The surface this binder covers is built mostly from helices and the loops between them, and it mixes greasy, aromatic and charged side chains. It belongs to an RNA polymerase Rpb4/RPC9 core domain-containing protein from Vitrella brassicaformis, and our binder is a 92-residue miniprotein. Every structure and binding change here comes from a computer model, and none is measured.

The target: MAANKKESDEDQATILTLGEVVAVYSLEGNQAKIKAPAAKQALEYAKEFATIRNQHTMNDMRVHKFQHGEWLNGQLKGHEFASLVDLLPTDVEQAKALLPTLKRFSDDELSPVLEDLQTYAQEGGGQVEQ

The starting binder: SSRLLARLRAAVRYAASSSGGRRVVRVLRQAPPPLADVLEADDPDDAVLASVVFRPLEEIARVVEENDDEDAVERILENPRVRGRLRRAAES

Predicted complex (target, then binder):
């Protein structure tokens, strides 16, 4: 059991969206870890540009659309998922320009993904109002 | 202008050259992250966080640095999230 999965020497780490980075560093214990000026600037950048910050929306998208493969029959790569969420391209031409690896998909395959993503952004992209 | 473009490329290269960002990616690779697991990640540090945050800017910079497709550059500049990131990166 423990050795059934091939160990990878390659970068297979989960690539986070900006909204997920903000969520990680909103935890009380993690806020104290932000000390260096560059890290503070980076977190401010993430807060400014995160597109989808609602935690339930983020989890639904990551688990069902990406991990369980509802988008593109599970063929989407982690860096493609994160960049699509972080950049929210408005059409397939923008998406393929920003992420050339998406050219392996047809426009008809990608268009519904971009529409779905825009819906997520409308539902979960607002700032948390107090 | 070509000076703005050079500044943007320099800012992107500085942000993307941090060795720390690769470490956050490796720390998080061990589990598929339901959001709860992401929120409880063991040990993110400041330099690693900075590198993850600038990933989309590196992708924008690649399009801009490849001079042979001006239509692609104009197309991505229609995206306000691309423009905002470029404006922020060009800030001095």
């Amino acid at each position: 059991m423990a050795a059934n999965k091939k160990e990878s020497d390659e970068d297979q780490a989960t690539i986070l969206t900006l909204g997920e980075v903000v969520a990680v560093y909103s935890l009380e214990g993690n806020q104290a870890k932000i000390k260096a000026p560059a890290a503070k600037q980076a977190l401010e950048y993430a807060k400014e540009f995160a597109t989808i910050r609602n935690q339930h929306t983020m989890n639904d998208m990551r688990v069902h659309k990406f991990q369980h493969g509802e988008w593109l029959n599970g063929q989407l790569k982690g860096h493609e998922f994160a960049s699509l969420v972080d950049l929210l391209p408005t059409d397939v031409e923008q998406a393929k320009a920003l992420l050339p690896t998406l050219k392996r998909f047809s426009d008809d395959e990608l268009s519904p993904v971009l529409e779905d993503l825009q819906t997520y952004a409308q539902e979960g992209g607002g700032q948390v109002e107090q | 202008s070509s000076r703005l473009l050079a500044r943007l490329r320099a800012a992107v290269r500085y942000a993307a050259s941090s060795s720390g960002g690769r470490r956050v990616v490796r720390v998080l690779r061990q589990a598929p992250p339901p959001l709860a697991d992401v929120l409880e990640a063991d040990d993110p540090d400041d330099a690693v966080l900075a590198s993850v945050v600038f990933r989309p800017l590196e992708e924008i910079a690649r399009v801009v640095e490849e001079n042979d497709d001006e239509d692609a550059v104009e197309r991505i500049l229609e995206n306000p999230r691309v423009r905002g990131r470029l404006r922020r990166a060009a800030e001095s």

Each candidate is made from the best design so far and compared with it. Mutations are always in the binder, and the residues they touch are the target's.

## Candidate 1

We begin with alanine in place of Asp42 and arginine in place of Glu59. The model cannot place the starting binder reliably, so neither has known partners. The predicted effect on binding is about nil. Placement remains uncertain, and we keep the starting design.

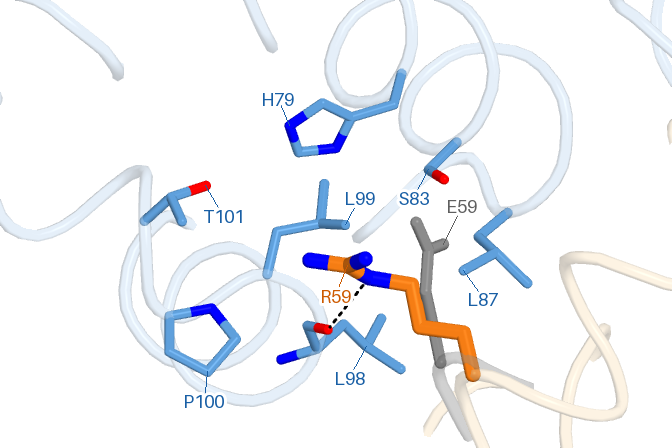
Arginine in place of Glu59 near the target's Ser83 and Leu99, with the old side chain gray, the new one orange and target residues blue. The close-ups each come from a single predicted structure, whose polar contacts are dashed; the discussion ignores those that don't recur across predictions.

## Candidate 2

Next come isoleucine in place of Ala50 and alanine in place of Val63, both in helix 3 of that unplaced binder. This variant is predicted to bind better, and we carry it forward. Ala63 rests against the target's Leu98, while Ile50 finds no consistent partner. A smaller side chain may let the helix sit closer, but either mutation could be responsible.

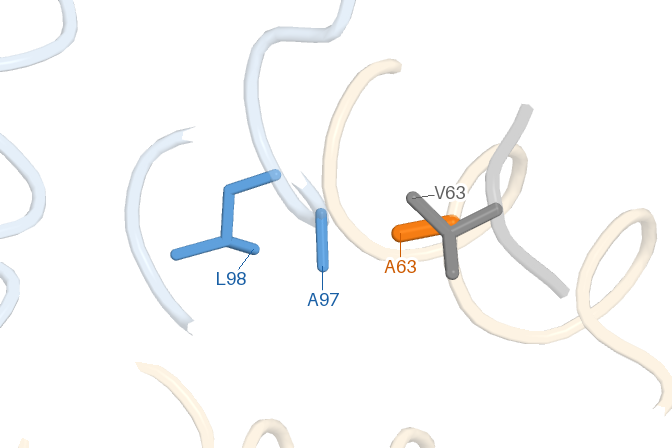
Alanine in place of Val63, with the target's Ala97 and Leu98.

## Candidate 3

Now we put arginine in place of Asn67, a loop residue that grazes the target's Ala97. The binder likely ranks below the best design so far. It loses its reliable placement, leaving no contacts to explain why.

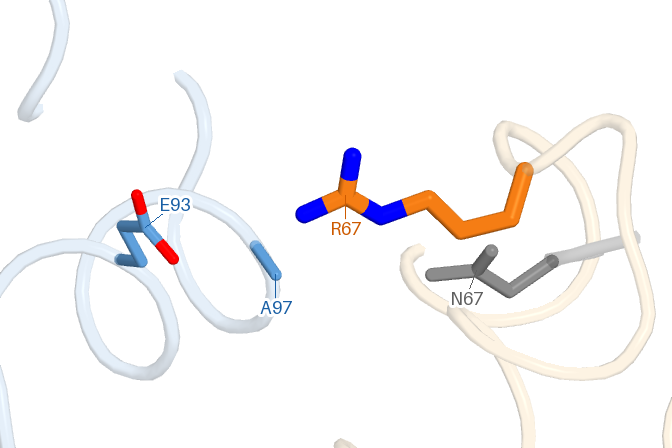
Arginine in place of Asn67, with the target's Glu93 and Ala97.

## Candidate 4

In helix 5, we try asparagine in place of Arg81 and alanine in place of Arg85. Arg81 lies against the target's Thr51 and Leu87, and Arg85 against Phe49 and Tyr45, hydrogen-bonding to the latter. Binding is presumably maintained, and we adopt neither.

The binder shifts, with Asn81 meeting Leu87 and Leu88, and Ala85 bonding to Tyr45 through its own backbone. Contacts gained and lost elsewhere may cancel.

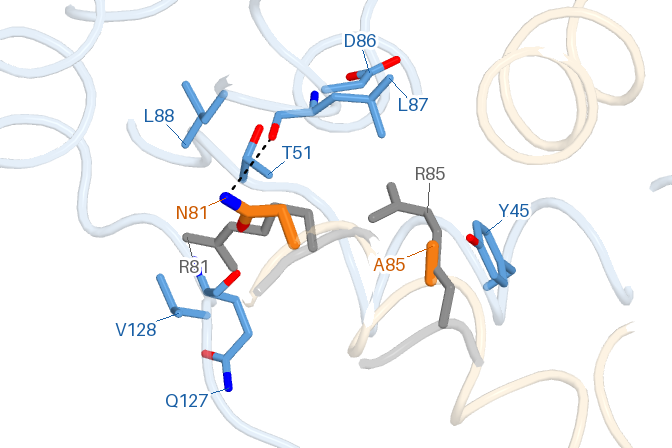
Asparagine in place of Arg81 and alanine in place of Arg85, with the target's Tyr45, Thr51 and Leu87.

## Candidate 5

Consider leucine in place of Pro56, a helix 3 residue with no regular partner at this stage. The model expects looser binding and can no longer settle on a placement. Leucine usually suits a helix better than proline does, so its bulk may be the trouble, though no contacts confirm that.

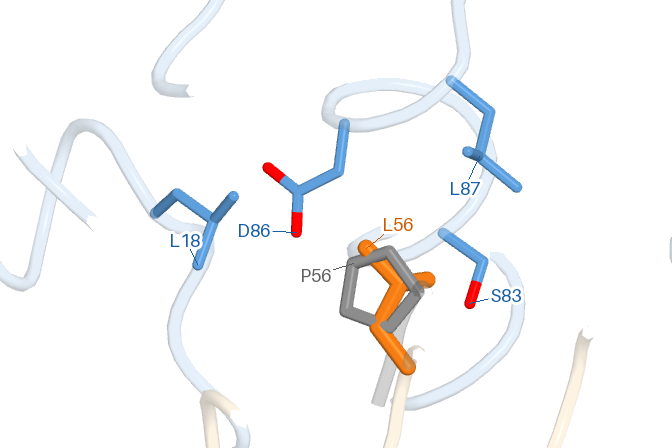
Leucine in place of Pro56, with the target's Leu18, Ser83 and Leu87.

## Candidate 6

Here we have valine in place of Leu49, which touches the target's Ala39 from helix 3. The prediction is favorable, and we keep the mutation.

Val49 nestles among the target's Val21, Tyr25, Ile34, Ala42 and Leu43. Nearby, the binder's Asp43 gains a salt bridge to Lys35, and its Asp45 settles against Tyr25 and Lys33. Notice that the shorter side chain touches more, probably because it fits this hydrophobic pocket and lets its neighbors approach.

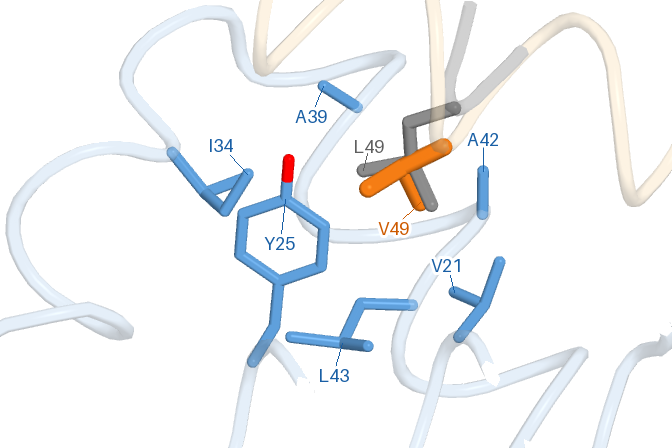
Valine in place of Leu49, among the target's Val21, Tyr25, Ile34, Ala42 and Leu43.

## Candidate 7

We pair isoleucine in place of Val48 with glutamine in place of Arg88. Val48 brushes the target's Tyr25, while Arg88 lies on Phe49 and forms a salt bridge with Glu48. For this variant, the modelled interface binds worse.

Ile48 only skims Leu16 and Tyr25, and Gln88 rests on Tyr45. Neutral glutamine cannot make the salt bridge, a plausible cost, although helix 4 also loses packing on the target's Gln94 and Leu98.

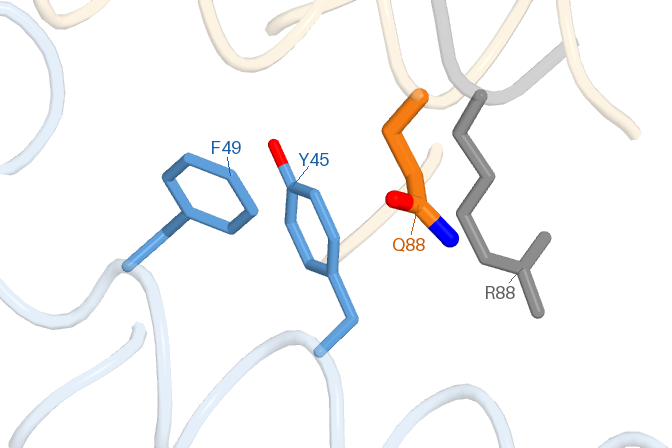
Glutamine in place of Arg88, with the old binder laid onto the new pose and the target's Tyr45 and Phe49 drawn.

## Candidate 8

Take isoleucine in place of Asp46 and phenylalanine in place of Val52. Asp46 hydrogen-bonds to the target's backbone at Lys35 and Ala36, and Val52 sits against Leu16, Leu18 and Val21. This binder is expected to rank below the best design so far.

Ile46 touches Ala36 and Ala39, but its side chain cannot hydrogen-bond. Phe52 reaches Ile15 and leaves Leu18, the binder moves, and its Asp43 loses the salt bridge. Lost polarity or added bulk could each be to blame.

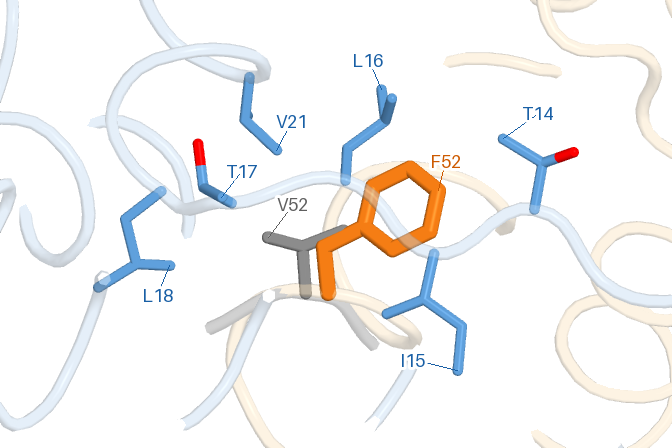
Phenylalanine in place of Val52, with the target's Ile15, Leu16, Leu18 and Val21.

## Candidate 9

Now we try serine in place of Asp46, which holds that target backbone, and histidine in place of Arg85, which engages the target's Tyr45 and Phe49. Predicted binding is greatly enhanced, and both mutations go forward.

Ser46 keeps the backbone bonds, and His85 keeps the aromatic packing and the bond to Tyr45. The binder's Asp43 trades its salt bridge for a bond to the Ala36 backbone, and its Val82 reaches Leu98. Compact side chains may make the same contacts more snugly, but such modest changes hardly explain the size of the gain.

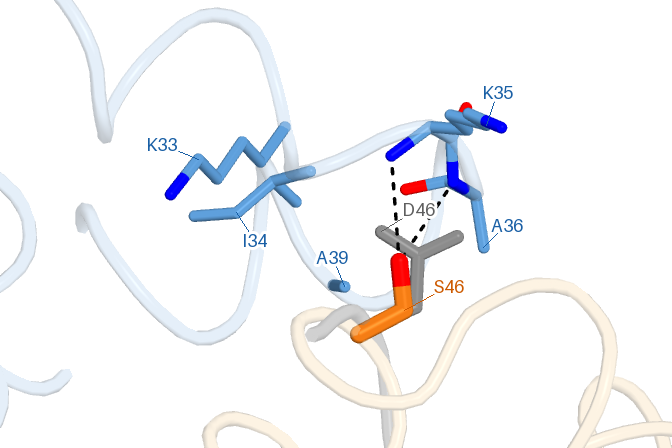
Serine in place of Asp46, with the target's Lys35, Ala36 and Ala39.

## Candidate 10

We combine histidine in place of Asp45 with arginine in place of Glu59. Asp45 hydrogen-bonds to the target's Tyr25 and touches Lys33, while Glu59 bonds to Ser83 and touches Leu99. The model expects about the same grip, so the best design so far stands.

His45 preserves the aspartate's contacts, suggesting that a negative charge is optional here. Arg59 bonds to the Leu98 backbone, perhaps offsetting the binder's lost bonds to Ser83.

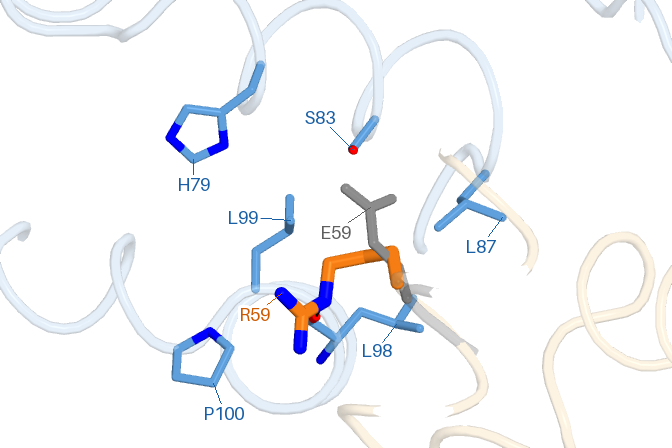
Arginine in place of Glu59, with the target's Ser83, Leu87, Leu98 and Leu99.

## Candidate 11

Next is glutamine in place of Arg62, which grazes the target's Leu98 and Pro100, and glycine in place of Arg88, which pairs with Glu48 and covers Tyr45 and Phe49. The computed effect is unfavorable.

Gln62 has no lasting partner, and Gly88 scarcely reaches the rings. Both candidates lacking Arg88 lose the salt bridge and fare worse, which hints at its value, though each carries another mutation.

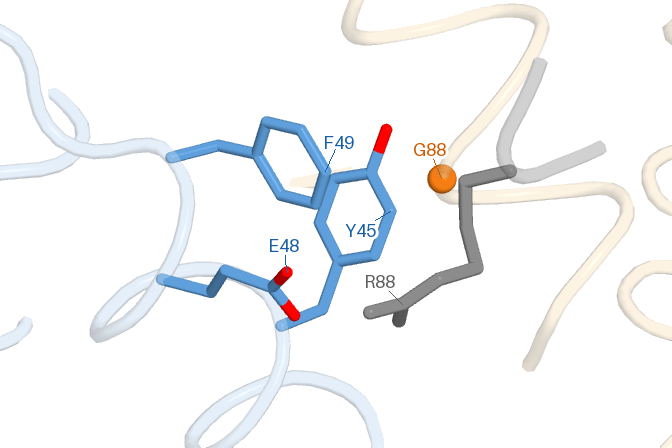
Glycine in place of Arg88, with the target's Tyr45, Glu48 and Phe49.

## Candidate 12

We put aspartate in place of Ser46, which bonds to the target's Lys35 and Ala36 backbone, and valine in place of Ile76, which lies on Ala97 and Leu98. The interface is predicted to bind much as before, and we take neither.

Both new residues keep those contacts. Since aspartate returns at no evident cost, His85 may account for much of the gain in candidate 9, although Val76 clouds the comparison.

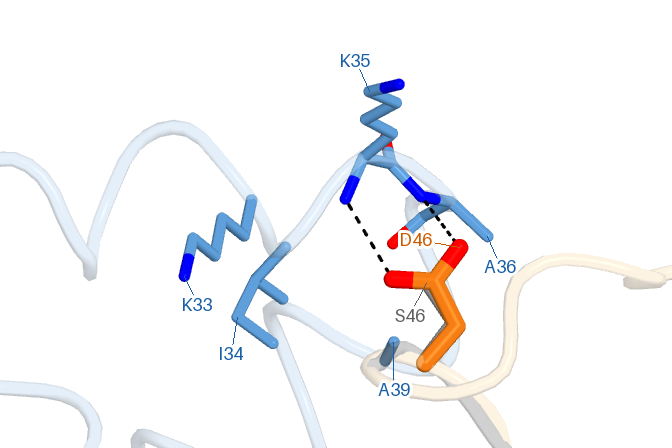
Aspartate in place of Ser46, with the target's Lys35, Ala36 and Ala39.

## Candidate 13

Consider leucine in place of Asp45, the hydrogen-bond partner of the target's Tyr25, and tyrosine in place of Leu57, which skims the target's Tyr45. The binder likely ranks far below the best design so far.

Tyr57 does rest on Tyr45. Leu45 touches Tyr25 and Asn30 but makes no hydrogen bond, and the binder's Asp43 and Ser46 both let go of Ala36. Either mutation might have disturbed this polar network.

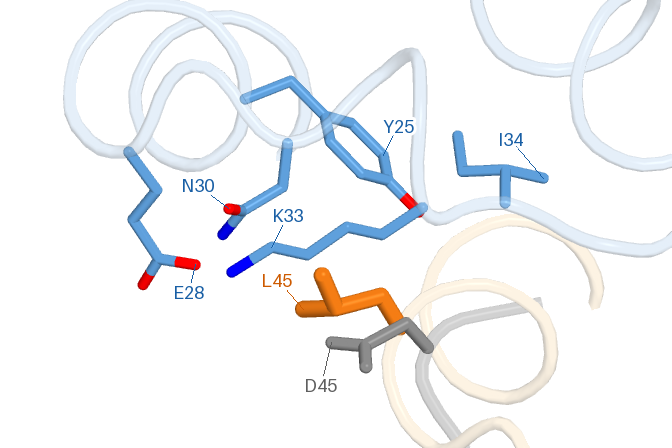
Leucine in place of Asp45, with the target's Tyr25, Asn30 and Lys33.

## Candidate 14

Here we have threonine in place of Asp45 and alanine in place of Glu59, residues bonded to the target's Tyr25 and Ser83 respectively. Binding is presumably much reduced.

Thr45 meets Ile34 instead, and Ala59 only brushes nearby leucines. The binder's Arg55 also releases Ser83. Threonine is polar yet makes no bond to Tyr25, so reach or shape may matter, though the loss could equally come from Ala59.

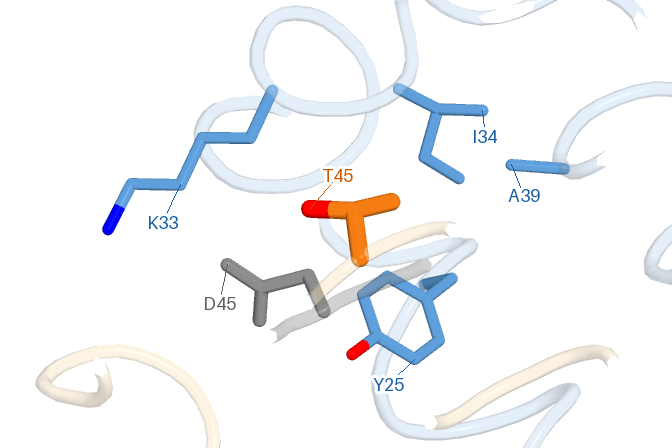
Threonine in place of Asp45, with the target's Tyr25, Lys33 and Ile34.

## Candidate 15

Now comes valine in place of Arg81, which lies against the target's Thr51, Leu87 and Leu88. The model expects roughly equal binding, so arginine stays. Val81 keeps the same partners, suggesting that this position supplies packing and that its charge matters little.

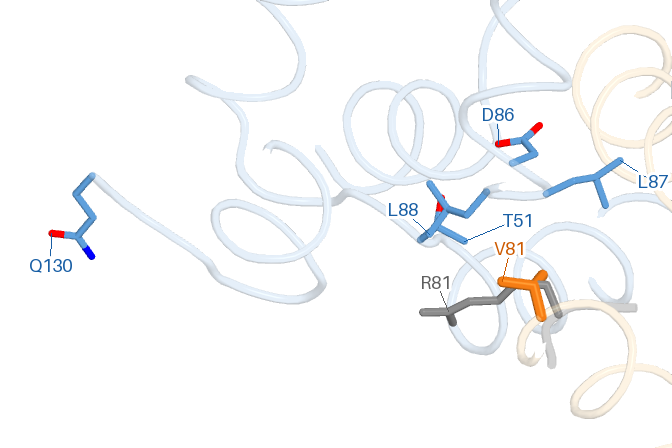
Valine in place of Arg81, with the target's Thr51, Leu87 and Leu88.

## Candidate 16

In the loops, we try alanine in place of Asp43 and proline in place of Asn79. Asp43 bonds to the target's backbone at Lys35 and Ala36, and Asn79 to Gln94 and the Leu87 backbone. The prediction is strongly unfavorable.

The binder shifts, with Ala43 landing on Tyr25 and Asn30, and Pro79 merely touching Gln94. Its Asp45 also loses Tyr25. Neither new side chain can hydrogen-bond, so two anchors probably fail together, and fresh contacts elsewhere do not compensate.

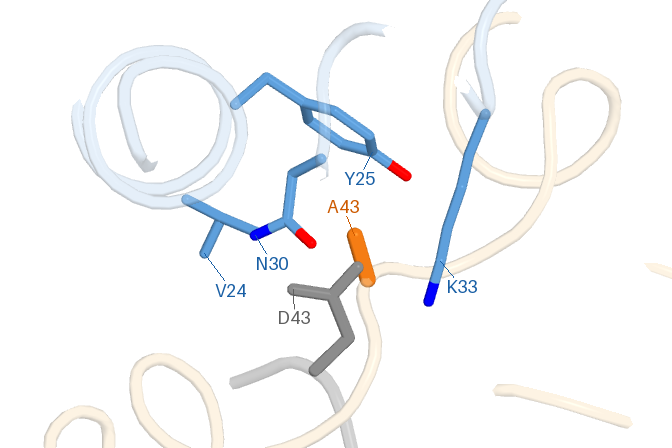
Alanine in place of Asp43, with the old binder laid onto the new pose and the target's Tyr25, Asn30 and Lys33 drawn.

## Candidate 17

We take arginine in place of Glu59 on its own, where glutamate bonds to the target's Ser83 and touches Leu99. This variant is predicted to bind about equally well, and glutamate stays.

Arg59 lies on Leu87 and Leu99 and bonds to the Leu98 backbone. Meanwhile the binder's Arg55 loses Ala82, Ser83 and its salt bridge to Asp86, perhaps repelled by the new positive charge. The exchange appears even.

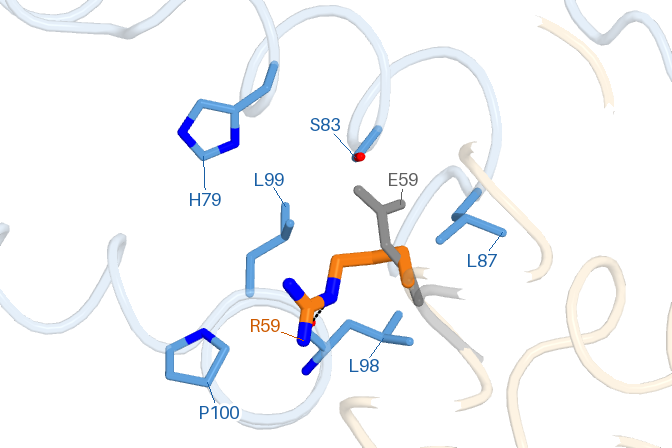
Arginine in place of Glu59, with the target's Ser83, Leu87, Leu98 and Leu99.

## What the target wants

The overall best is candidate 9, carrying Ser46, Val49, Ile50, Ala63 and His85. It has a confidently modelled interface and is predicted to bind far better than the start.

Its sequence: SSRLLARLRAAVRYAASSSGGRRVVRVLRQAPPPLADVLEADDPDSAVVISVVFRPLEEIARAVEENDDEDAVERILENPRVRGHLRRAAES

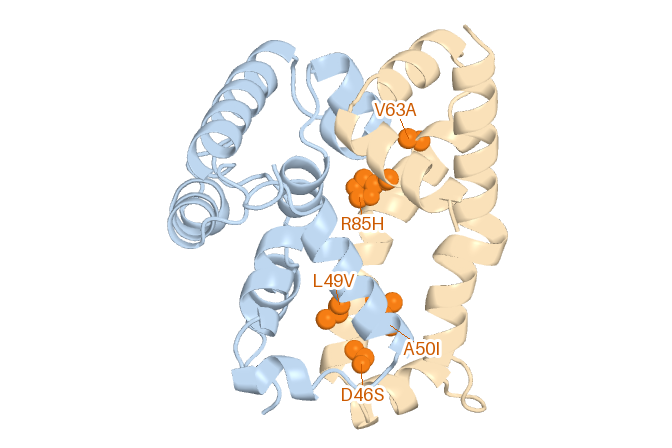
The whole final complex, with the target pale blue, the binder pale orange and side chains that differ from the start as orange spheres.

The predictions favor compact hydrophobic side chains along the binder's helix 3. Valine at 49, filling the pocket beside the target's Tyr25 and Ile34, is the clearest case. Ile50 ends up on the target's Ala38 and Ala39, Val52 on Leu16, Leu18 and Val21, Pro56 on Leu87, and Ala63 on Leu98.

Around that core, they favor hydrogen bonds: Asp43 and serine or aspartate at 46 for the target's Lys35 and Ala36 backbone, aspartate or histidine at 45 for Tyr25, and Asn79 for Gln94 and the Leu87 backbone. They also favor His85 against the target's Tyr45 and Phe49, with Arg88 beside Glu48. Binder position 59 accepts a long side chain of either charge, and 81 accepts valine or arginine.

The predictions discourage leucine at 56, arginine at 67 and, on the evidence of paired mutations, a bulky ring at 52 or any replacement that strips away those polar anchors.